Target, the PqqD family peptide modification chaperone from Cyanophyceae (possibly one domain of it): MSVLKAAPAITVDSTVVCIGNQVSSSLEDGAVLLDLDSGVYYGLNSIGFYIWTLMKSPIRIGHLLSCLLEDYEVDPQVCEQEVLDLARSLASEGLIQVVTEACP
Starting binder, a nanobody: QVQLQESGGGLVQPGGSLRLSCAASGRTSSIKAMSWFRQAPGKEREFVATAIGGFGLTFYADSVQGRFTVSRDNAKNTVYLQMNSLKPEDTAVYYCAITEGYGRARRPDYWGQGTQVTVSS

Structure prediction before any mutation:
């Protein structure tokens, strides 16, 4: 796949990383993120917050999926689709970015 | 191709609580976000809250932050809005909405018929 179709085309081969300035607070069943640049609050459940913490360093989506499947009892096909949807939503909000394929 | 059914509206005193529900039926596999909007008499419809996917990603308008909680039951394709510490300013028709795209600023693709919430002093 070429870089001509990279954004916002997030796939299992994409590498993503958090961008910007956020602070987080753990809750009993998830977390709250505050994006300091926009002042917007985001909520995530426990698994969603785990995914967020993995994205604090550049991570390939496929590797992220492997981590989730080792740690949680989930349907692999459902998990893949939900992770891709989450990543695309976070990218649309400007909270993560795709690292280009041409630049490791 | 998606039908939305809101419920849970009603009359409540200031400081009270209500819980709205919205169930989606039909072609639900394309749903990316389930959202709440509201429209007070004489005002434009405004965003309230949204819930995305199965990982609990949520967004809120500033006016409801800390008082309202949106949640989603993906198995039932149902979104909820728990409204606490209600104020007369919260009086509006509350609409459930579905987005097939991503992000809080996106225009909804499908709308419910709305449920009235009235907070009277």
């Amino acid at each position: 796949m070429s870089v001509l179709k990279a954004a916002p085309a997030i796939t299992v081969d994409s590498t993503v990383v958090c961008i910007g300035n956020q602070v987080s607070s753990s809750l009993e069943d998830g977390a709250v993120l505050l994006d300091l640049d926009s002042g917007v609050y985001y909520g995530l459940n426990s698994i969603g917050f785990y995914i967020w913490t993995l994205m604090k360093s550049p991570i390939r989506i496929g590797h992220l999926l492997s981590c989730l499947l080792e740690d949680y009892e989930v349907d692999p096909q459902v998990c893949e689709q939900e992770v891709l949807d989450l990543a695309r939503s976070l990218a649309s909000e400007g909270l993560i970015q795709v690292v280009t394929e041409a630049c490791p | 191709q998606v039908q939305l059914q809101e419920s849970g509206g009603g009359l409540v005193q200031p400081g009270g609580s209500l819980r709205l529900s919205c169930a989606a039926s039909g072609r639900t596999s394309s749903i990316k976000a389930m959202s709440w909007f509201r429209q007070a008499p004489g005002k434009e419809r405004e965003f309230v809250a949204t819930a995305i996917g199965g990982f609990g990603l949520t967004f809120y308008a500033d006016s409801v932050q800390g008082r309202f909680t949106v949640s989603r039951d993906n198995a039932k394709n149902t979104v909820y809005l728990q409204m606490n510490s209600l104020k007369p300013e919260d009086t509006a028709v509350y609409y459930c909405a579905i987005t097939e795209g991503y992000g809080r600023a996106r225009r909804p693709d499908y709308w419910g018929q709305g449920t009235q919430v009235t907070v009277s002093s």

Proteins of the PqqD family typically hold a precursor peptide for the enzymes that modify it. Everything below, structures and changes in binding alike, is the output of a computational model and not an observation. Numbering runs sequentially along each chain, not by an antibody scheme.

The starting design sits across a helix and strand surface of the target, mostly through its second and third binding loops (CDR2 and CDR3). In CDR2, Phe55 packs into a largely hydrophobic patch formed by the target's Ile47, Gly48, Ile51, Glu82, Val83 and Leu86, and Leu57 covers the target's Tyr42, Leu44, Leu86 and Leu90. Thr58 pairs with the target's Gly43 along the backbone. Charge frames this centre: Lys32 in CDR1 forms a salt bridge with the target's Asp85, and Arg104 in CDR3 forms one with the target's Glu93.

### Design 1: F55I, T58N, Y102T

These substitutions replace Phe55 in its hydrophobic patch, Thr58, whose side chain and backbone both hydrogen-bond to the target's Gly43, and Tyr102 in CDR3, which packs on the target's Asp85 and Arg88 and hydrogen-bonds to Asp85. In this variant, the interaction with the target is predicted to be weakened, and the start remains the current lead. The model finds no reliable placement for the new residues. Loss of aromatic surface at 55 and 102 is a plausible reason, though the three changes cannot be separated.

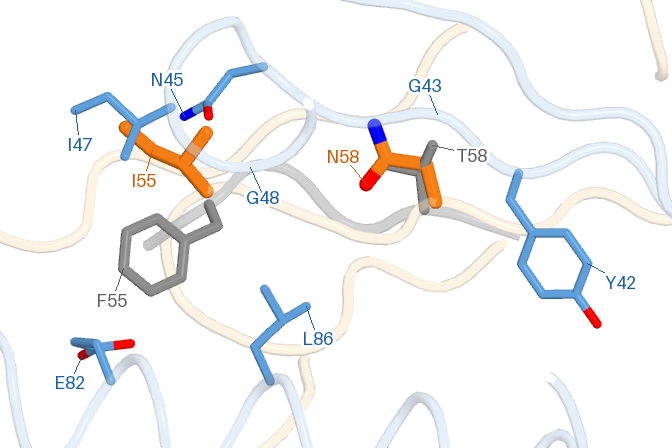
F55I and T58N near target residues Tyr42, Gly43, Asn45, Ile47, Gly48, Glu82 and Leu86, with the old side chain gray, the new one orange and the target blue, the variant being laid onto the earlier pose. In every panel, a dashed line is a polar contact in that particular model; the text counts only contacts that most of the models share.

### Design 2: G54S, G56N, T58L

All three positions lie in CDR2. Gly54 offers backbone hydrogen bonds to the target's Asn45 and Glu82, Gly56 only grazes Gly43, Leu44 and Asn45, and Thr58 holds Gly43. The set is predicted to underperform the current lead, which stands. No dependable pose emerges. Added bulk at two glycines may be hard to fit, but the set does not show which change matters.

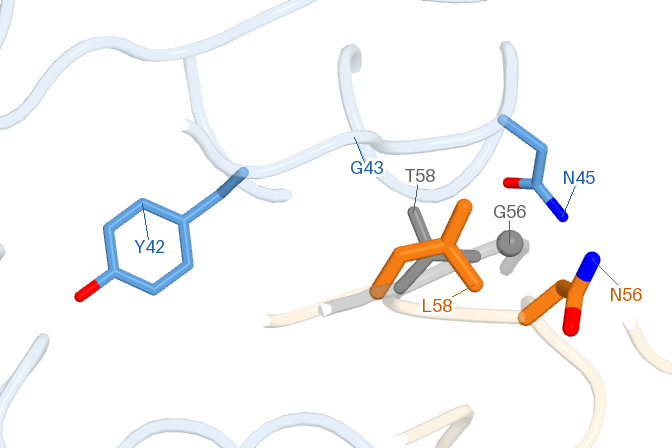
T58L and G56N beside target residues Tyr42, Gly43 and Asn45.

### Design 3: F55M, L57N, T58N

Phe55 and Leu57 supply most of the hydrophobic contact in CDR2, and Thr58 bonds to the target's Gly43. With these substitutions, the binder likely ranks below the current lead, which is retained. The interface is again left without a trustworthy pose. A polar asparagine probably suits position 57 poorly, since Leu57 faces the target's Leu44, Leu86 and Leu90, yet the other two changes may contribute.

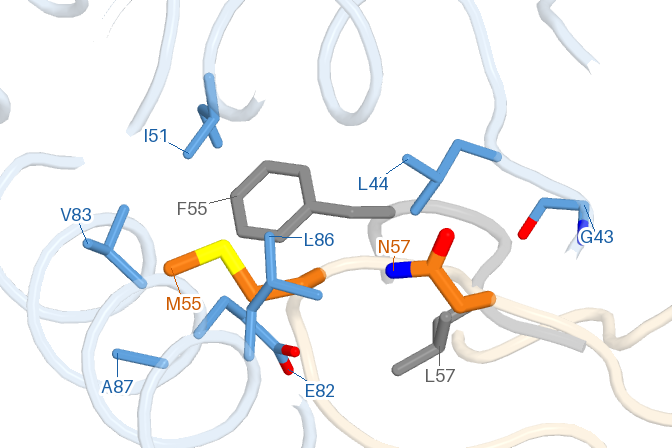
F55M and L57N among target residues Gly43, Leu44, Ile51, Glu82, Val83, Leu86 and Ala87, the variant laid onto the earlier pose.

### Design 4: T58Y

This single substitution tests Thr58 alone, the residue bonded to the target's Gly43 through backbone and side chain. Carrying T58Y, the complex appears less stable in the model than the current lead, which is kept. Tyr58 cannot be placed with confidence. Its much larger side chain may be too bulky for this position.

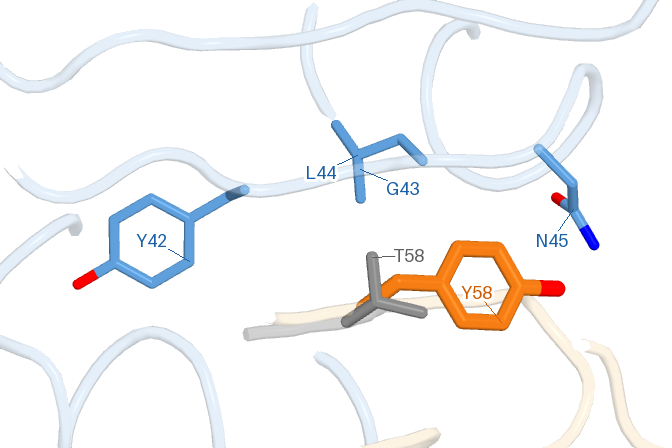
T58Y beside target residues Tyr42, Gly43, Leu44 and Asn45.

### Design 5: L57I

Leu57 packs on the target's Tyr42, Leu44, Leu86 and Leu90. The interface after L57I is plausibly less stable, so leucine stays in the current lead. The model gives no firm position for Ile57. Isoleucine matches leucine in size and hydrophobicity, and the available contacts do not explain the loss.

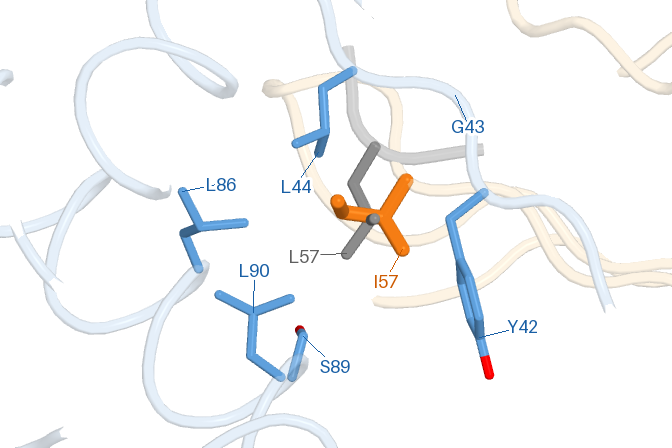
L57I near target residues Tyr42, Gly43, Leu44, Leu86, Ser89 and Leu90.

### Design 6: Y102D

Tyr102 packs on the target's Asp85 and Arg88 and hydrogen-bonds to Asp85. The model suggests that Y102D leaves affinity for the target lower than before, and the current lead is unchanged. Asp102 has no well-defined placement. A likely reason is charge: the substitution sets a second acid near the target's Asp85 and gives up the aromatic ring.

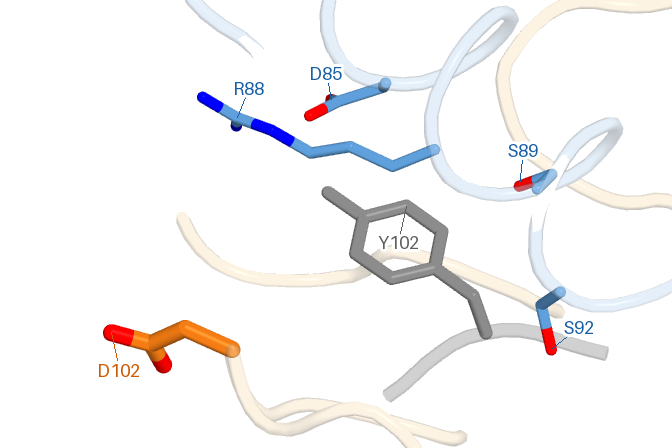
Y102D near target residues Asp85, Arg88, Ser89 and Ser92, the variant laid onto the earlier pose.

### Design 7: I52L, G53R, T99S

In CDR2, Ile52 packs on the target's Ser89 and Gly53 merely brushes Glu82; Thr99 in CDR3 has no steady contact. In this variant, the interaction with the target is predicted to be strengthened by a large margin, and all three substitutions carry forward into a new current lead. Arg53 now packs on the target's Asp85 and forms a salt bridge with it, while Lys32 gives up its own bridge there. Leu52 has only slight contact with Ser89, and Ser99 has none that is steady. The arginine's charge match is the clearest candidate for the gain, although the set does not isolate it.

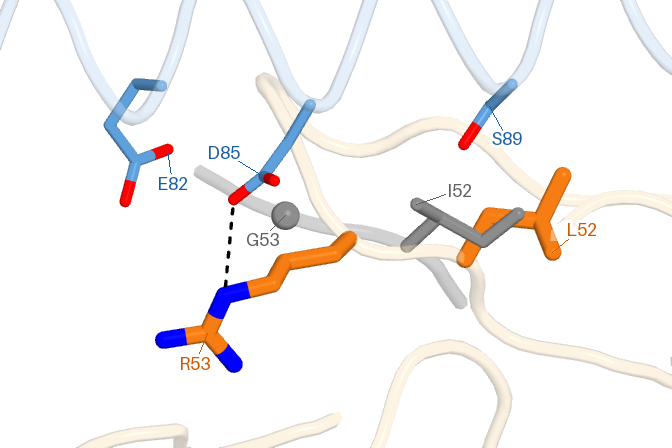
G53R and I52L beside target residues Glu82, Asp85 and Ser89.

### Design 8: F59G

Phe59, at the end of CDR2, packs on the target's Tyr42 and Glu93. F59G is predicted to outperform the current lead by a wide margin, and it joins the carried substitutions. Gly59 itself only skims the target's Val40, Tyr41 and Tyr42, but its neighbours gain: Leu52 packs on Glu93, and the backbones of Arg53 and Phe55 hydrogen-bond to Ser89 and Glu82. Removing a bulky ring may give these residues room to engage.

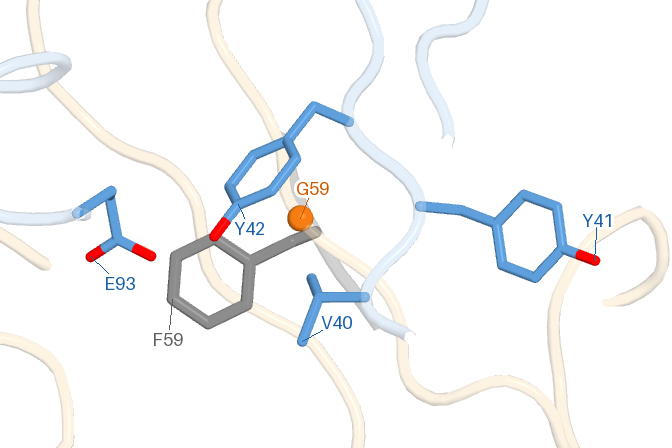
F59G beside target residues Val40, Tyr41, Tyr42 and Glu93.

### Design 9: R53K, L57Y, G59F

Here Arg53 bridges the target's Asp85 and its backbone bonds to Ser89, Leu57 packs on Tyr42, Leu44, Leu86, Ser89 and Leu90, and Gly59 makes only light contact. G59F restores the original phenylalanine. With the set, the binder likely ranks far below the current lead, which stands. No confident arrangement is found. The returning bulk at 59 is a plausible contributor, but lysine at 53 and tyrosine at 57 cannot be excluded.

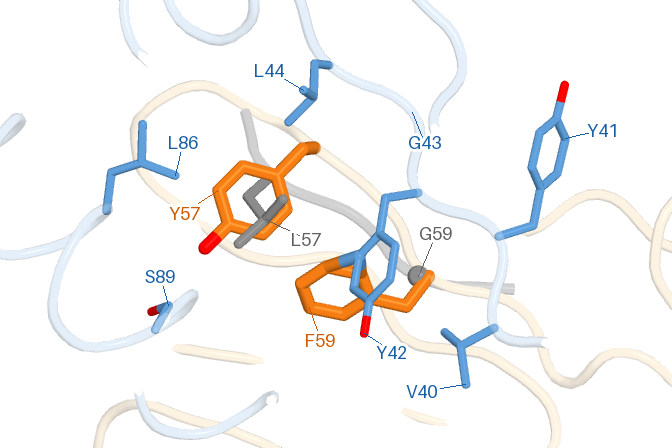
L57Y and G59F near target residues Val40, Tyr41, Tyr42, Gly43, Leu44, Leu86 and Ser89.

### Design 10: T58V

Thr58 still holds the target's Gly43 through backbone pairing and a side-chain hydrogen bond. Carrying T58V, the complex appears about as stable in the model as the current lead, which keeps its threonine. Val58 retains the backbone pairing and packs on Gly43. That packing may offset the lost side-chain hydrogen bond, valine being close to threonine in size.

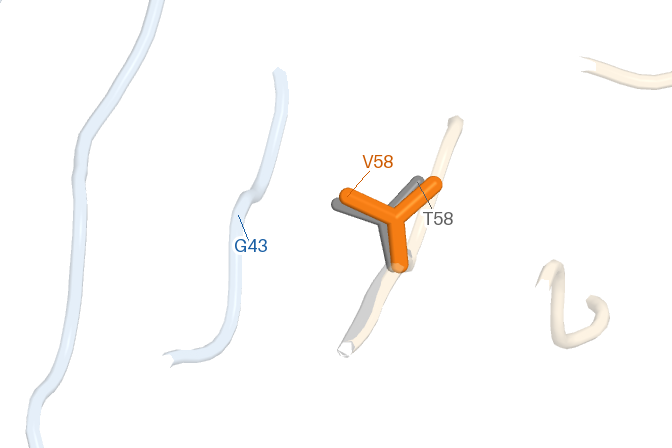
T58V beside target residue Gly43.

### Design 11: R106E

Arg106 in CDR3 forms a salt bridge with the target's Glu93. After R106E, the interface is plausibly more stable than before, and the substitution carries forward into a new current lead. Glu106 makes no steady contact, but Arg104 now packs on Glu93 and adds a backbone hydrogen bond to it, and Tyr102 packs on Asp85. Leu57 loses its packing on Ser89, and Asp62 its hydrogen bond to Tyr41. The fuller engagement of Arg104 may compensate for the lost bridge, though the contacts explain the gain only in part.

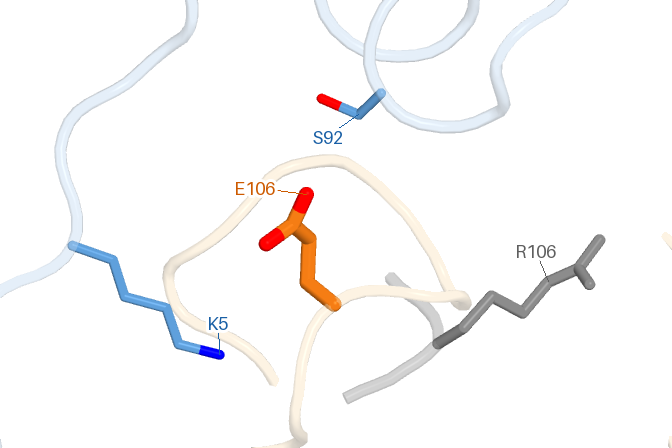
R106E near target residues Lys5 and Ser92, the old binder laid onto the new pose.

### Design 12: D109W

Asp109 in CDR3 forms a salt bridge with the target's Lys5. The model suggests that D109W leaves affinity about where it was, so the current lead retains aspartate. Trp109 finds no steady contact. The bridge to Lys5 therefore seems to contribute little to the predicted binding.

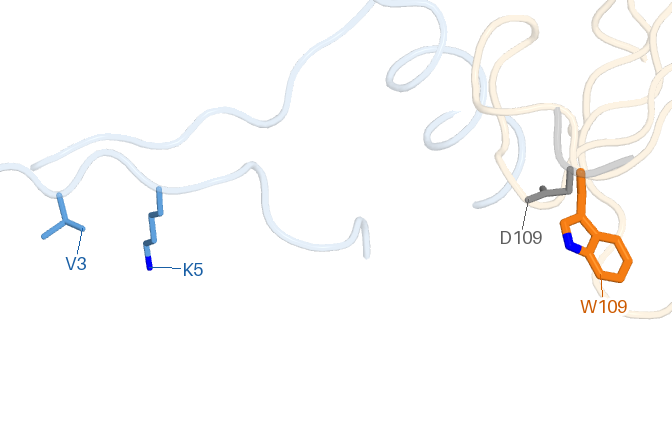
D109W near target residues Val3 and Lys5.

### Design 13: G54Q

Gly54 lies lightly against the target's Glu82, Asp85 and Leu86. In the G54Q variant, the interaction with the target is predicted to be greatly weakened, and glycine stays. Gln54 does pack on those three residues; Phe55 also gains backbone pairing with Asn45, Tyr102 a backbone hydrogen bond to Ser89, and Arg104 packing on Val40. Arg53, however, loses its packing and salt bridge with Asp85 and its bond to Ser89. The larger side chain probably displaces its neighbour, and the added contacts do not make up for it.

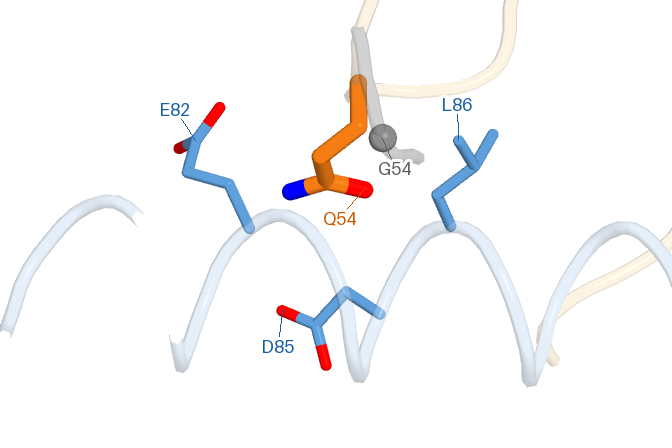
G54Q against target residues Glu82, Asp85 and Leu86.

### Design 14: L52G, F55K, G56S

Leu52 packs on the target's Glu93, Phe55 fills its hydrophobic patch, and Gly56 barely meets Gly43 and Asn45. The set is predicted to underperform the current lead by a wide margin, and none of it is kept. The model settles on no pose. A charged lysine is probably a poor match for a patch containing Ile47, Ile51 and Leu86, although the other changes may also cost binding.

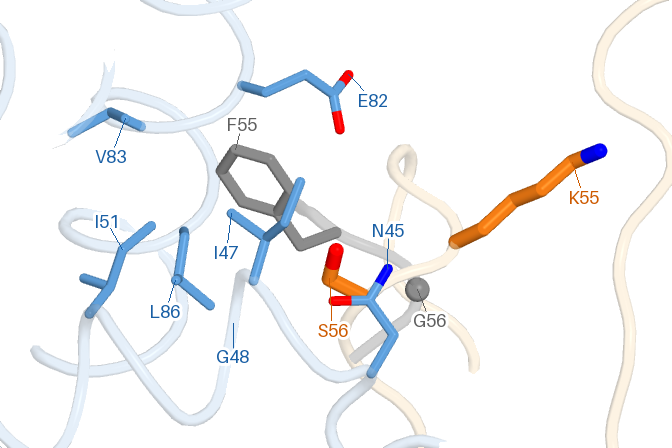
F55K and G56S near target residues Asn45, Ile47, Gly48, Ile51, Glu82, Val83 and Leu86, the variant laid onto the earlier pose.

### Design 15: G54K, G59Y, E106T

Gly54 and Gly59 both touch the target only lightly, and Glu106 has no steady contact. With these substitutions, the binder likely ranks far below the current lead, which is unchanged. The new residues have no secure placement. Large side chains at two glycines are a reasonable suspicion, with the share of each unresolved.

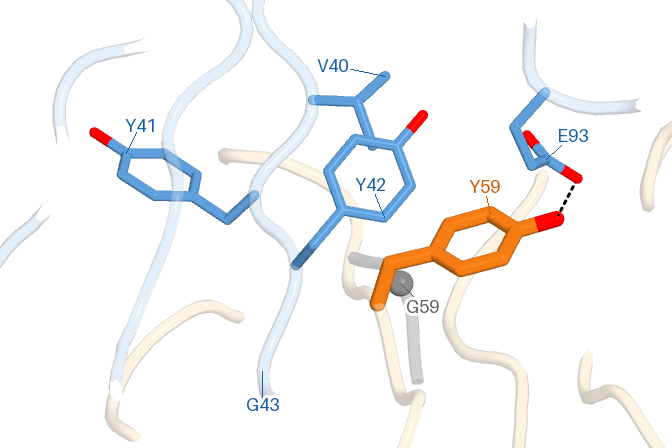
G59Y near target residues Val40, Tyr41, Tyr42, Gly43 and Glu93.

### Design 16: F55V, L57V, Y102F

Phe55 and Leu57 form the hydrophobic centre, while Tyr102 packs on the target's Ala7, Asp85, Arg88 and Ser89 and hydrogen-bonds to Asp85. Carrying this set, the complex appears far less stable in the model than the current lead, which stands. No reliable pose results. Reduced hydrophobic surface and the missing tyrosine hydroxyl may add up, but their effects are not separated.

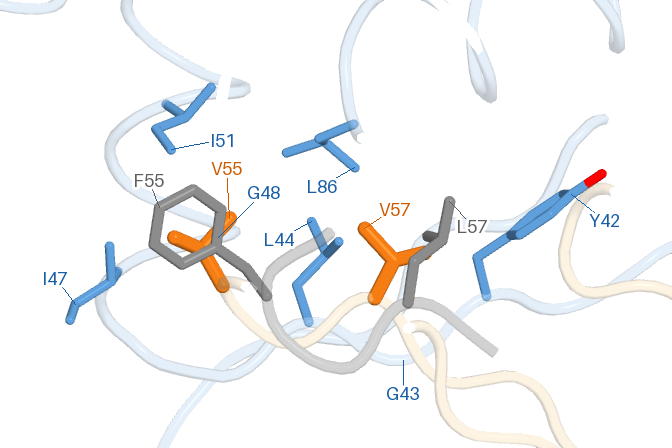
F55V and L57V near target residues Tyr42, Gly43, Leu44, Ile47, Gly48, Ile51 and Leu86.

### Design 17: S99A, G101F, Y102R

Ser99 and Gly101 only graze the target's Lys5; Tyr102 is the substantial contact, on Ala7, Asp85, Arg88 and Ser89. The interface after these substitutions is plausibly far less stable, and the current lead is retained. Ala99 and Phe101 make no steady contact, and Arg102 scarcely meets Ser92. Arg104 also loses its packing on Glu93, while Asp62 regains a hydrogen bond to Tyr41. Losing the tyrosine's contacts probably matters, though the set is not resolved.

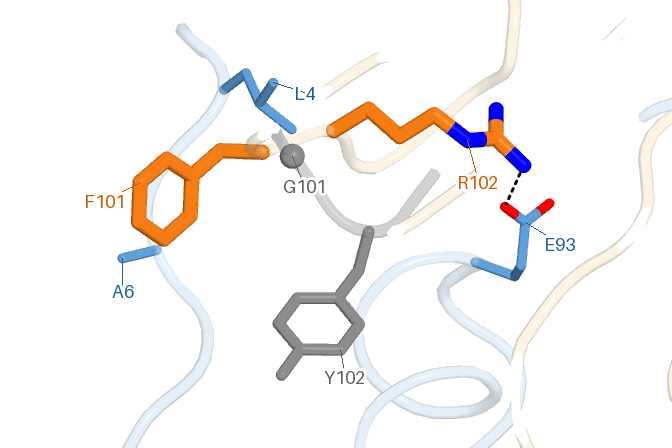
Y102R and G101F near target residues Leu4, Ala6 and Glu93, the old binder laid onto the new pose.

### Design 18: F55M, L57V, G101S

Phe55 and Leu57 hold the hydrophobic centre, and Gly101 lightly touches the target's Lys5. The model suggests that this set leaves affinity about where it was, so the current lead does not change. Met55 keeps the backbone bonds to Asn45 and Glu82 and most of the packing, without Val83. Val57 keeps Leu44 and Leu86, Ser101 has no steady contact, and Leu52 gains packing on Ser89. Methionine's sizeable hydrophobic side chain may be enough to preserve the centre.

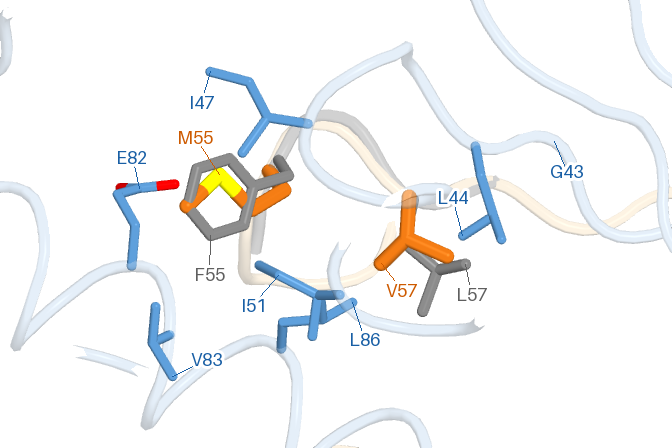
F55M and L57V among target residues Gly43, Leu44, Ile47, Ile51, Glu82, Val83 and Leu86.

### Design 19: G59I

Gly59 only skims the target's Val40, Tyr41 and Tyr42. In the G59I variant, the interaction with the target is predicted to be weakened, and glycine remains. Ile59 packs on Tyr42 and Glu93, Phe55 and Tyr102 gain backbone bonds to Asn45 and Ser92, and Arg104 packs on Val40. In exchange, Leu52 loses Glu93, Arg53 its bond to Ser89, and Leu57 its packing on Tyr42. Bulk at 59 again seems to cost the neighbours more than it brings.

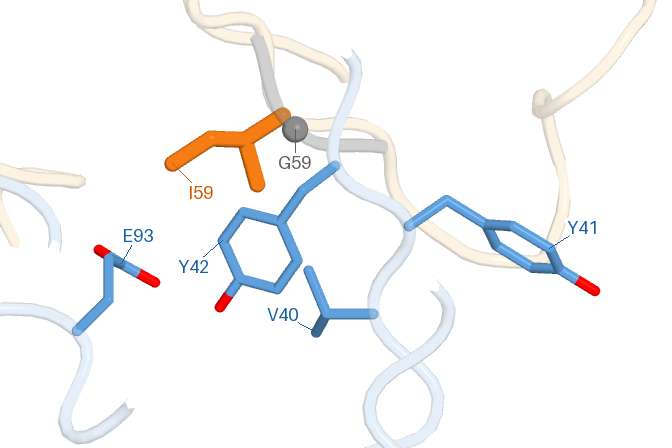
G59I beside target residues Val40, Tyr41, Tyr42 and Glu93.

### The final design

The best design overall is the lead set by R106E. It carries I52L, G53R, T99S, F59G and R106E, and is predicted to bind far better than the start.

Final binder: QVQLQESGGGLVQPGGSLRLSCAASGRTSSIKAMSWFRQAPGKEREFVATALRGFGLTGYADSVQGRFTVSRDNAKNTVYLQMNSLKPEDTAVYYCAISEGYGRAERPDYWGQGTQVTVSS

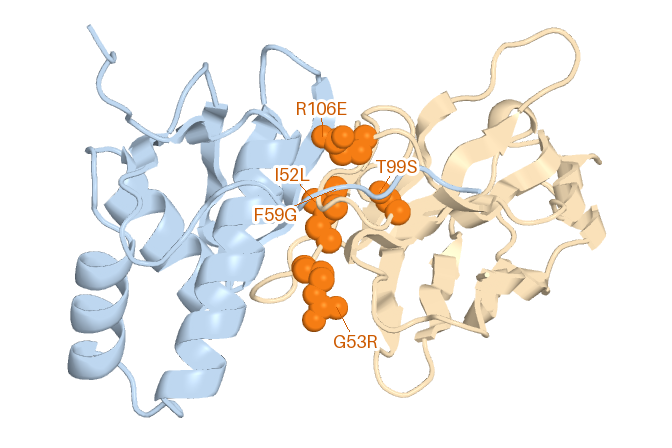
The whole final complex, with the target pale blue, the binder pale orange and the side chains that differ from the start as orange spheres.

### What this target wants from a binder

The predictions favor a hydrophobic centre in CDR2. Position 55 calls for a large hydrophobic side chain: phenylalanine serves, methionine is tolerated in one set, and sets with isoleucine, valine or lysine fare worse. Position 57 favors leucine; valine passes in one set, but isoleucine alone does not. Position 58 favors a small residue that keeps the backbone pairing with the target's Gly43, either threonine or valine, and tyrosine is best avoided.

Around this centre, the model favors positive charge against the target's acids, with Arg53 on Asp85 and Arg104 on Glu93. Tyr102 appears to be worth keeping: aspartate alone weakens the prediction, and every set that replaces the tyrosine does too.

Glycine is favored at 54 and 59, where glutamine and isoleucine, each tested alone, add contacts of their own yet disrupt those of neighbouring residues. Contact count is thus a poor guide by itself. At the edge, the salt bridge from Asp109 to the target's Lys5 seems dispensable.